# Shaping a minibinder for a rhodanese-related sulfurtransferase

The target is a rhodanese-related sulfurtransferase from Rhodobacterales, and the sequence shown may be one domain of the full protein.

Target sequence: MTNYQLPNISAEDAIAALNTSQPPVLIDVRKEQARGAIGVQGAIWINPMTLDHQQASAMPRGSTLIYCVHGHEVSQFACALARIHGVDAKYVIGGFAALAATGARMEDFA

Starting minibinder, 84 residues: SSPNEVTVRIYDKNGKLLAEKTIKVGEPLEIVVVDEDGNRYAVVVIKDANGEIVAGVMRLDAPDDSPSPPDIKYNDKEVYIVIR

Modelled complex:
């Protein structure tokens, strides 16, 4: 038996990719109650509790990075669903917590 | 057993089998499983046209991320998922 892992990216490498001339799409899938008032700059929020095959099939086809609070399950589930529909998706190791700790640019939602 | 198939087995943290399903290449498994405490989990699995496994699990009854990620292992014939 081999350990399974979805394609993923470190917070450091995610920030570097976001700072390029052709950045990936960034998707925030933190559950609504866990989201708070701050997210990574430019992220598109998708409610993971309502994410379905129709919404996943409508995601952009280019490079896509997905984060939740800690990178343990929610962003991995969203990443899996996106990849089932052909999206070039990776989840961010350590999630929002790691992105914040590594110095990602933030924006307010409120 | 066929290389066009994979058997998915999902267990809770106590080793109880919650679900077992054989799927064909390109056929997504999409189910909700319930542990003995009544917690619900969404599970998606596919073996794609390239033979690669794509799998994900999300707790439905929690307000945030799980503190312990699920343990997922695989080979050519099976996907083994332990909900934590």
């Amino acid at each position: 038996m081999t350990n399974y892992q979805l394609p993923n990216i470190s917070a450091e490498d995610a920030i570097a990719a976001l700072n390029t001339s052709q950045p990936p799409v960034l998707i925030d899938v933190r559950k609504e109650q866990a989201r708070g008032a701050i997210g990574v700059q430019g992220a598109i929020w998708i409610n993971p509790m309502t994410l379905d095959h129709q919404q996943a099939s409508a995601m952009p086809r280019g490079s896509t990075l997905i984060y939740c609070v800690h990178g343990h399950e929610v962003s991995q589930f969203a990443c899996a669903l996106a990849r089932i529909h052909g999206v070039d998706a990776k989840y961010v190791i350590g999630g929002f917590a790691a992105l914040a700790a590594t110095g990602a640019r933030m924006e307010d939602f409120a | 057993s066929s290389p066009n198939e994979v058997t998915v087995r999902i267990y809770d943290k106590n080793g109880k089998l919650l679900a077992e399903k054989t799927i064909k290449v390109g056929e997504p498994l999409e189910i909700v499983v319930v542990d003995e405490d009544g917690n619900r989990y969404a599970v998606v699995v596919i073996k794609d046209a390239n033979g690669e496994i794509v799998a994900g699990v999300m707790r439905l009854d929690a307000p945030d991320d799980s503190p312990s990620p699920p343990d997922i292992k695989y080979n050519d014939k099976e996907v083994y998922i332990v909900i934590r």

The site on the target has three parts: an N-terminal segment from Met1 to Tyr4, a largely hydrophobic patch around Met49, Phe77, Ala80 and Ile84, and a more polar region around Lys31, His72 and Glu73. All structures and binding outcomes here are computed predictions, and none is an experimental measurement.

Each round makes two mutations in the parent sequence, meaning the best binder so far. Residues belong to the binder unless identified as the target's.

## The hydrophobic rim and the N-terminal segment

In round 1, Glu30→Thr/Ile46→Tyr is predicted to improve binding. The two positions lie on neighbouring strands. Threonine keeps the hydrogen bond to target His53 with a shorter, uncharged side chain, while tyrosine takes over the contact with target Ile84. Its ring may cover that hydrophobic residue better, although neither mutation can be credited alone. Both enter the parent sequence.

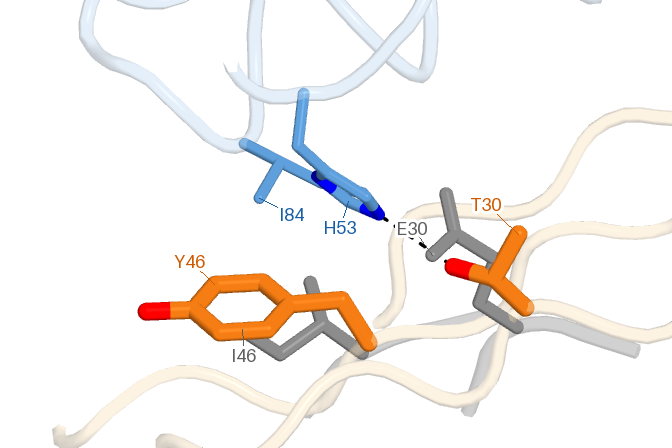
Glu30→Thr/Ile46→Tyr, with old side chains in gray, new ones in orange, and target His53 and Ile84 in blue. These views use one predicted model apiece and draw its polar contacts as dashes; the text follows the consensus of the predictions, so the two can differ.

Round 2, Asp64→Ser/Lys73→Ile, leaves predicted binding about the same. Loop position 64 only grazes the target with either side chain. Isoleucine lies against target Met1, Thr2 and Asn3 as lysine does, suggesting that this strand position needs no positive charge. The parent sequence is kept.

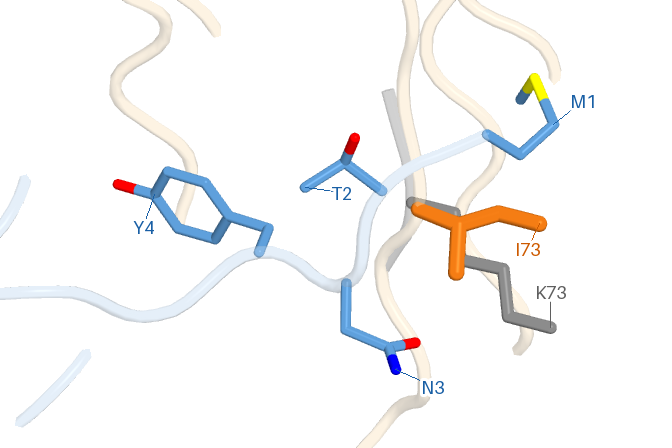
Lys73→Ile beside target Met1 to Tyr4.

## The polar loops

Arg59→Gln/Tyr74→His, in round 3, makes no appreciable difference to predicted binding. Glutamine gives up the salt bridge to target Glu73, but its backbone still hydrogen bonds to target Lys31 and Glu73. Histidine likewise preserves the backbone pairing with target Thr2 while covering less of the segment. Main-chain bonds may be what matters most at these strand positions. Neither mutation is adopted.

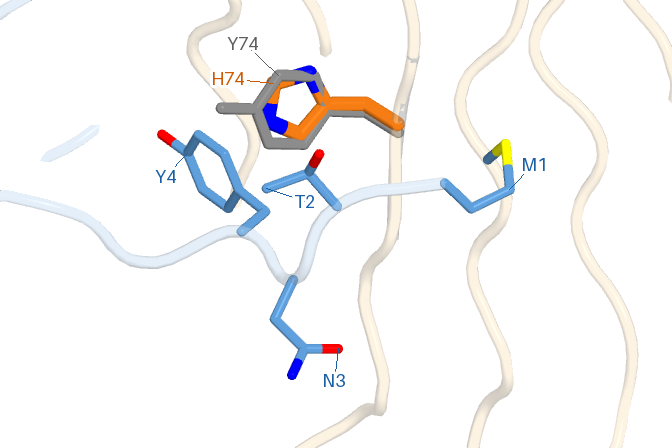
Tyr74→His alongside target Thr2, Asn3 and Tyr4.

Round 4 tests Arg59→Trp/Glu78→Asp, and predicted binding holds steady. Tryptophan also keeps the backbone bonds without the salt bridge, further evidence that the charge pair is dispensable. On the C-terminal strand, the shorter aspartate hardly reaches target Met1. The parent sequence stands.

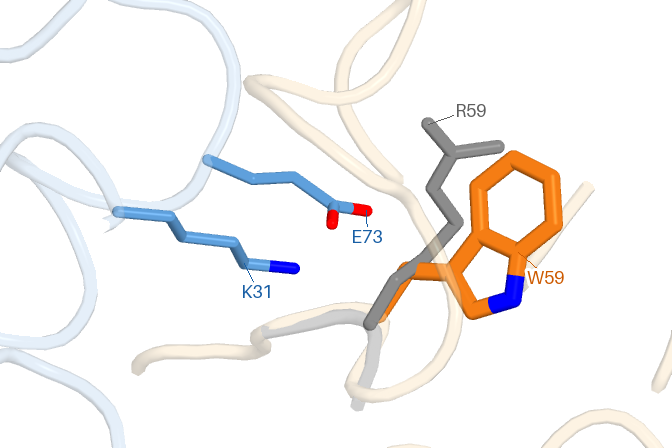
Arg59→Trp near target Lys31 and Glu73.

The round 5 pair, Arg59→Ile/Asp65→Glu, is predicted to improve binding. Isoleucine, a β-branched residue well suited to strands, loses the salt bridge but retains the backbone bonds. In the following loop, Asp65 bonds to the target backbone from His70 to His72, whereas the longer glutamate bonds to target His72 and rests against it and target Glu73. Nearby, Asp64 gains a backbone hydrogen bond to target Lys31 and contact with target Ala34. The loop may therefore sit better, though the contributions cannot be separated. Both mutations are carried forward.

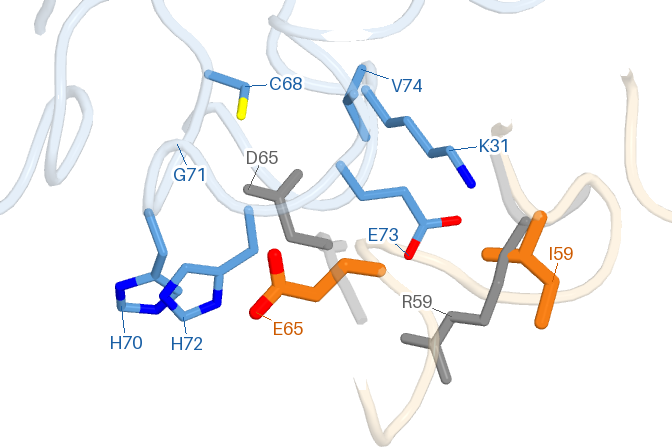
Arg59→Ile/Asp65→Glu with target Lys31 and His70 to Val74.

In round 6, Ile59→Arg/Asp64→Glu is predicted to impair binding. Arginine returns without recovering its salt bridge. Glu64 loses the backbone bond to target Lys31 and the close fit that aspartate has against target Ala34 and Val69. A loosened loop is a plausible cause, but removing isoleucine may also matter. The pair is discarded.

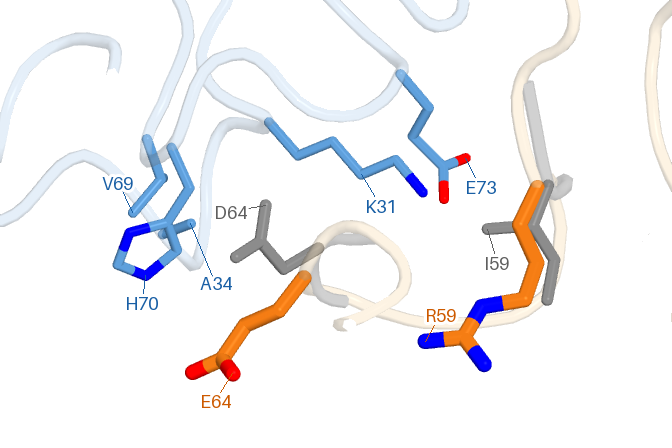
Ile59→Arg/Asp64→Glu among target Lys31, Ala34, Val69 and Glu73.

## Strand contacts from the N-terminus to the hydrophobic patch

With Tyr74→Lys/Asn75→Val in round 7, predicted binding is essentially unchanged. Lysine sheds the ring's contacts with target Thr2, Asn3 and Tyr4 but keeps the backbone pairing, and valine replaces asparagine against target Met1. Position 74 again appears to work mainly through its backbone. The parent sequence is retained.

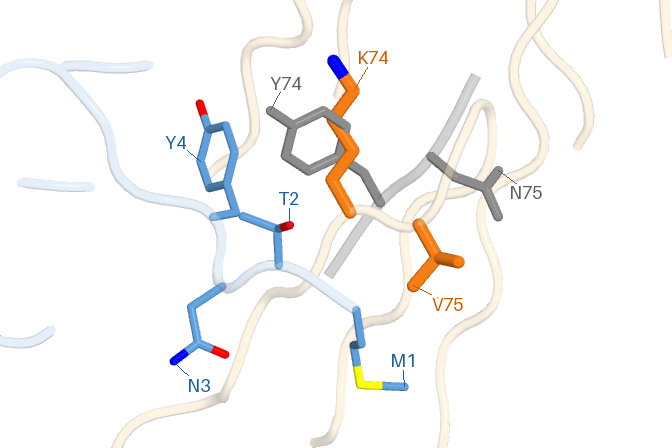
Tyr74→Lys/Asn75→Val along target Met1 to Tyr4.

Round 8 introduces Ala55→Tyr/Asp64→Phe, which is predicted to impair binding severely. On its strand, Ala55 fits against target Tyr4 and makes a backbone hydrogen bond to it. Tyrosine keeps the contact but loses the bond, perhaps because its ring crowds the site. Phe64 retains the bond to target Lys31 but loses its fit against target Val69, and Glu65 lets go of target His72. Either aromatic residue could be responsible, and neither is kept.

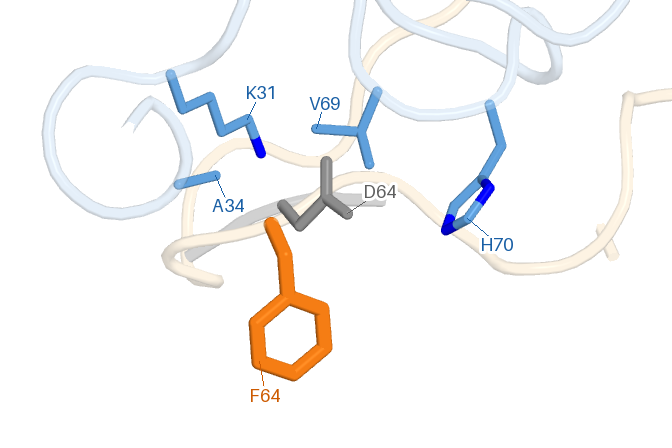
Asp64→Phe near target Lys31, Ala34, Val69 and His70.

For Thr30→Leu/Met58→Arg, in round 9, the prediction is greatly impaired binding. Met58 reaches from its strand to target Lys31, Pro48, Met49, Val74 and Phe77. Arginine finds a hydrogen bond to the backbone of target Pro48 but packs less extensively, and its charge is probably costly in these mostly nonpolar surroundings. Leucine, meanwhile, trades the hydrogen bond to target His53 for contact with target Phe77. Both mutations are dropped.

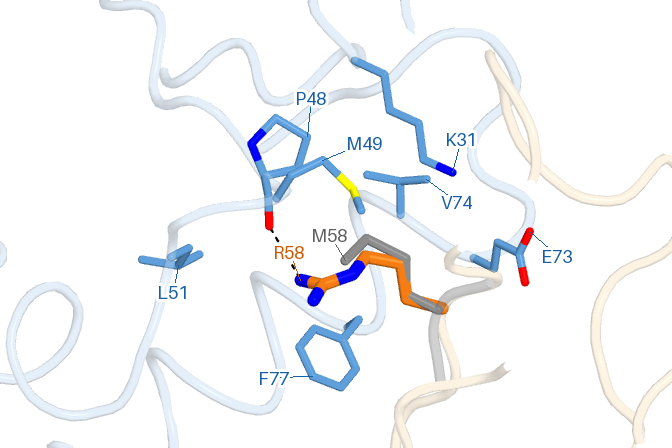
Met58→Arg amid target Pro48, Met49, Val74 and Phe77.

Ala55→Gln/Leu60→Lys, in round 10, is predicted to impair binding. Glutamine preserves both interactions with target Tyr4, whereas lysine largely gives up the contact that Leu60 makes from its loop to target Met49. The cost could come from that lost hydrophobic contact or from fitting a polar amide beside the target ring. The parent sequence stays as it is.

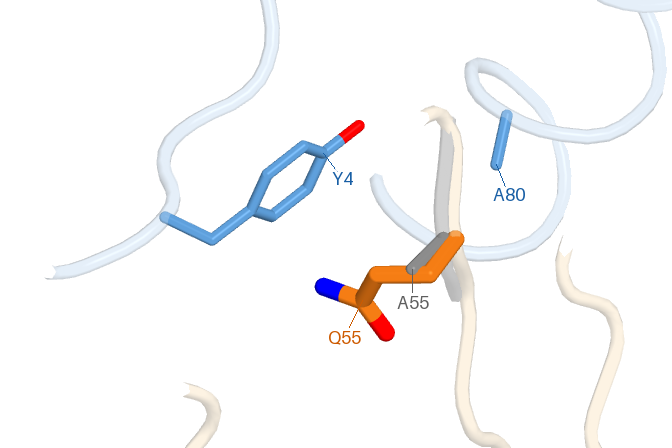
Ala55→Gln with target Tyr4 and Ala80.

Round 11 brings Ile53→Glu/Pro69→Ile, and binding is predicted to be impaired. Ile53 lies against target Tyr4 and bonds to it through its backbone, while glutamate scarcely meets it. Loop position 69 contacts target His72 either way. This points tentatively to a preference for a nonpolar side chain at strand position 53. The pair is set aside.

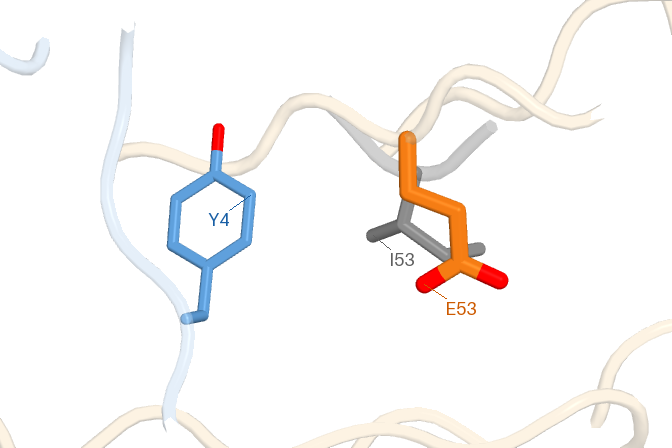
Ile53→Glu next to target Tyr4.

In round 12, Val57→Ala/Lys73→Val has little effect on predicted binding. Strand position 57 only brushes target Glu73 and Phe77, so shortening it removes little. Val73 maintains lysine's contacts with target Met1, Thr2 and Asn3, as isoleucine does in round 2. Neither mutation is taken up.

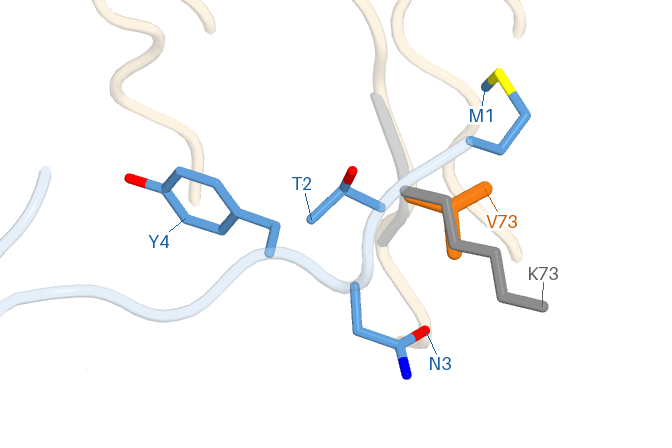
Lys73→Val beside target Met1, Thr2 and Asn3.

## The binder's long loop and its flanking strands

Round 13, Glu65→Tyr/Lys73→Arg, is predicted to impair binding. Tyrosine lies against target Val69 and His70 instead of bonding to target His72, and neighbouring Asp64 loses its backbone bond to target Lys31. Arginine keeps lysine's charge but loses contact with target Thr2. Given the tolerance seen at position 73, the disturbed loop seems the likelier cause. The parent sequence is kept.

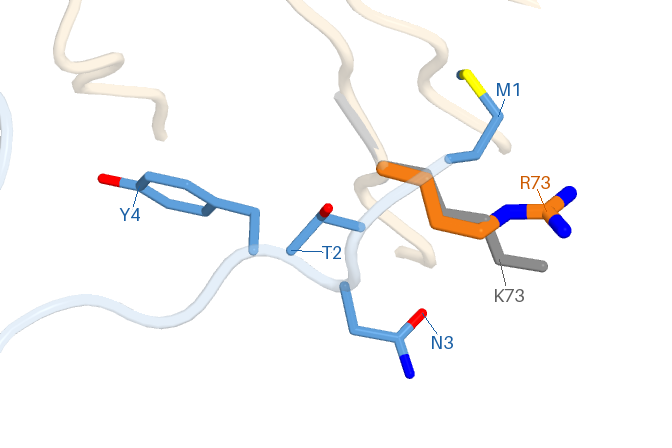
Lys73→Arg alongside target Met1 to Tyr4.

Leu60→Lys/Ala62→Asp, in round 14, leaves predicted binding much as it is. Lysine again draws away from target Met49, and aspartate preserves the backbone bond from loop position 62 to target Lys31. Because Lys60 is tolerated here, Gln55 becomes the stronger suspect in round 10, although Asp62 could be compensating. Neither mutation is carried forward.

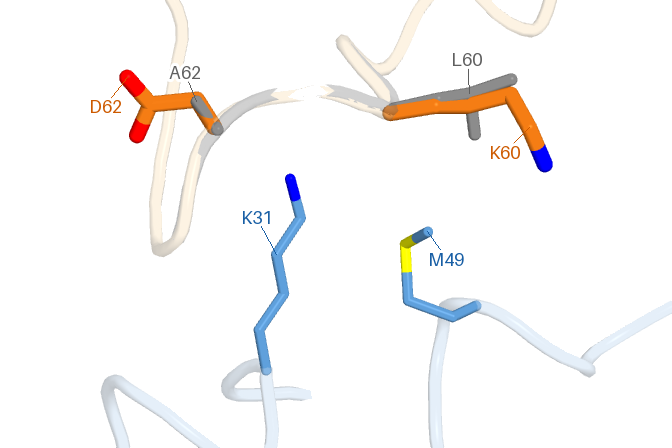
Leu60→Lys/Ala62→Asp near target Lys31 and Met49.

Round 15 tests Pro28→Ile/Val54→Ala, with no clear change in predicted binding. Isoleucine reproduces the loop proline's contacts with target His53 and Ile84. At strand position 54, alanine loses valine's contact with target Ala80 but still reaches target Ile84, which appears to be enough. The parent sequence stands.

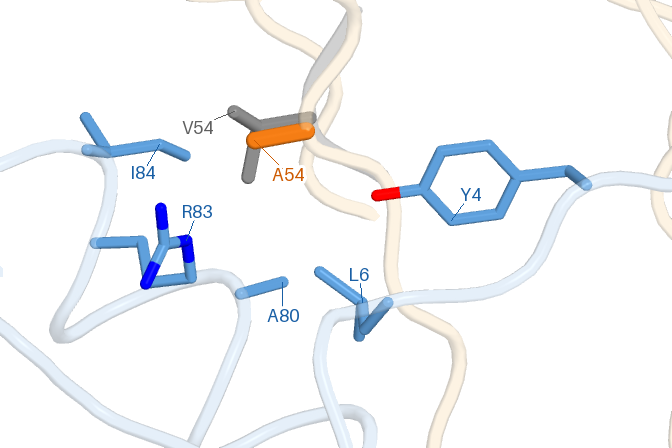
Val54→Ala facing target Ala80, Arg83 and Ile84.

In round 16, Ile59→Val/Glu78→Pro is predicted to impair binding sharply. Valine keeps the backbone bonds to target Lys31 and Glu73. Proline loses the contact with target Met1, and the adjacent strand, through Lys73 and Tyr74, loses part of its hold on target Thr2 and Asn3. Proline lacks a backbone NH and fits poorly in sheets, so a distorted strand is a reasonable inference, though valine is not tested alone. The pair is discarded.

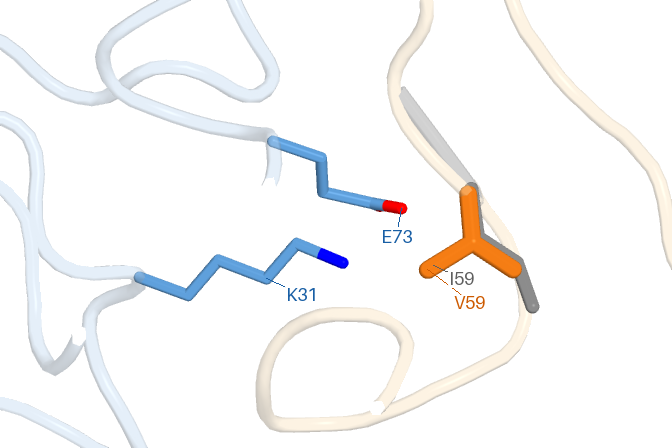
Ile59→Val with target Lys31 and Glu73.

The round 17 pair, Val54→Leu/Val57→His, is predicted to impair binding. Leucine shifts from target Ala80 to target Arg83 while staying on target Ile84, and histidine adds a hydrogen bond to target Glu73. However, Val44 loses contact with target Ile84, and Glu65 loses its bond to target His72. The larger side chains may make their new contacts at the expense of existing ones. Neither is retained.

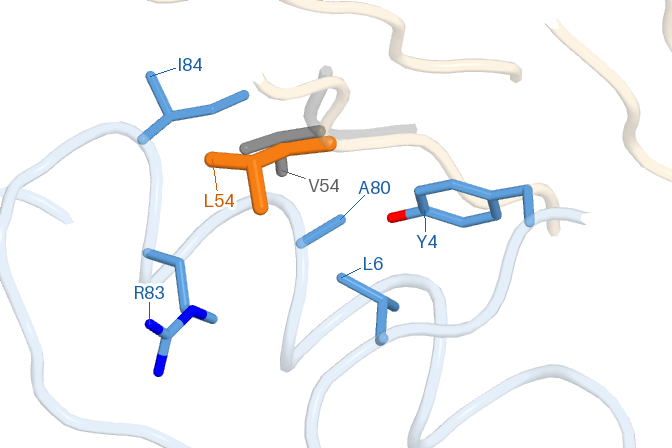
Val54→Leu facing target Ala80, Arg83 and Ile84.

With Val57→Asn/Ala62→Glu in round 18, the prediction is impaired binding. Local contacts do not explain it: position 57 still only skims the target, and position 62 keeps its backbone bond to target Lys31. Val44 and Glu65 suffer the same losses as in round 17, so a polar residue at 57 may unsettle the interface indirectly. The parent sequence is unchanged.

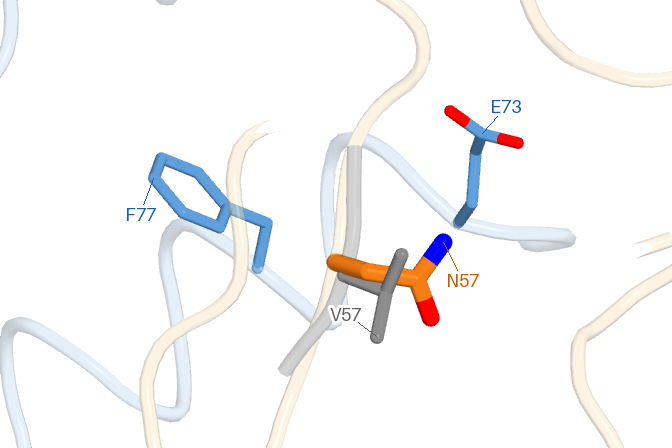
Val57→Asn near target Glu73 and Phe77.

## Around target Tyr4

Round 19, Ala55→Ile/Tyr74→Gln, is predicted to leave binding about the same. Isoleucine keeps alanine's contact and backbone bond with target Tyr4, although Ile53 loses both of its own. Glutamine preserves the pairing with target Thr2 and still touches target Tyr4. Position 55 thus seems able to take a larger aliphatic group, perhaps standing in for Ile53. The mutations are not adopted.

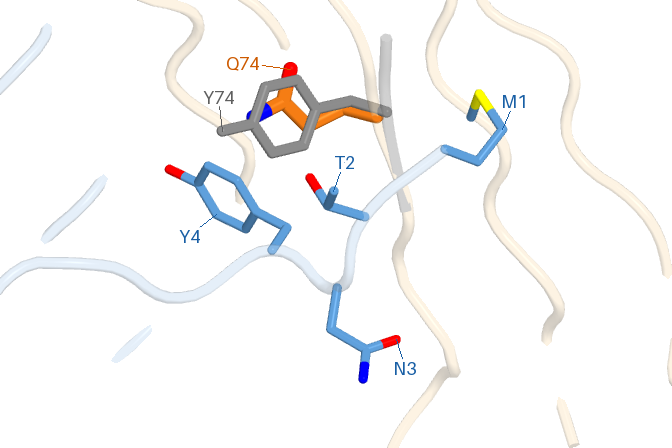
Tyr74→Gln beside target Thr2, Asn3 and Tyr4.

## The whole interface

The best design by predicted binding is the parent sequence from round 5, which carries Glu30→Thr/Ile46→Tyr/Arg59→Ile/Asp65→Glu.

Final sequence: SSPNEVTVRIYDKNGKLLAEKTIKVGEPLTIVVVDEDGNRYAVVVYKDANGEIVAGVMILDAPDESPSPPDIKYNDKEVYIVIR

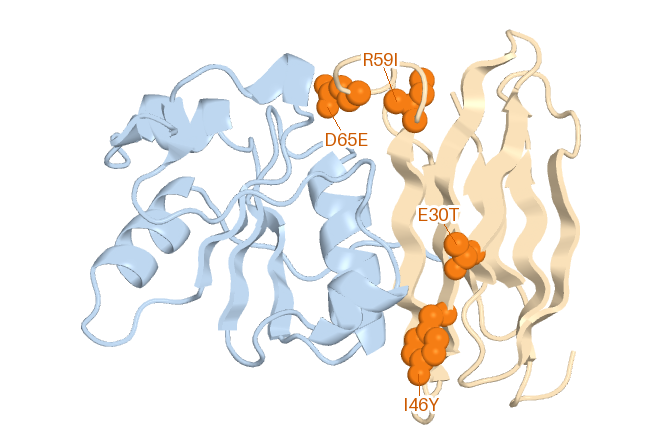
The final complex, with the target in pale blue, the binder in pale orange, and side chains that differ from the start as orange spheres.

Because mutations come in pairs, preferences at single positions remain inferences. Over the target's hydrophobic patch, the predictions favor nonpolar cover from Met58, Ala42 and Val44, with Tyr46 against target Ile84 and Thr30 hydrogen bonding to target His53. Valine or alanine suits positions 54 and 57.

At the target's N-terminus, they favor backbone pairing through positions 72 and 74, with aliphatic residues at 53 and 55 around target Tyr4. The side chains at 73, 74 and 75 have considerable freedom. In the polar region, they favor Ile59 together with Asp64 and Glu65, an arrangement that provides backbone bonds to target Lys31 and Glu73 and a hydrogen bond to target His72. A salt bridge from position 59 appears unnecessary.

The predictions weigh most heavily against pairs that put arginine at 58 with leucine at 30, aromatic rings at 55 and 64, or proline at 78 with valine at 59. They also discourage polar side chains at 53, 55 and 57, and replacements at 64 or 65 that break the loop's bonds to target Lys31 and His72.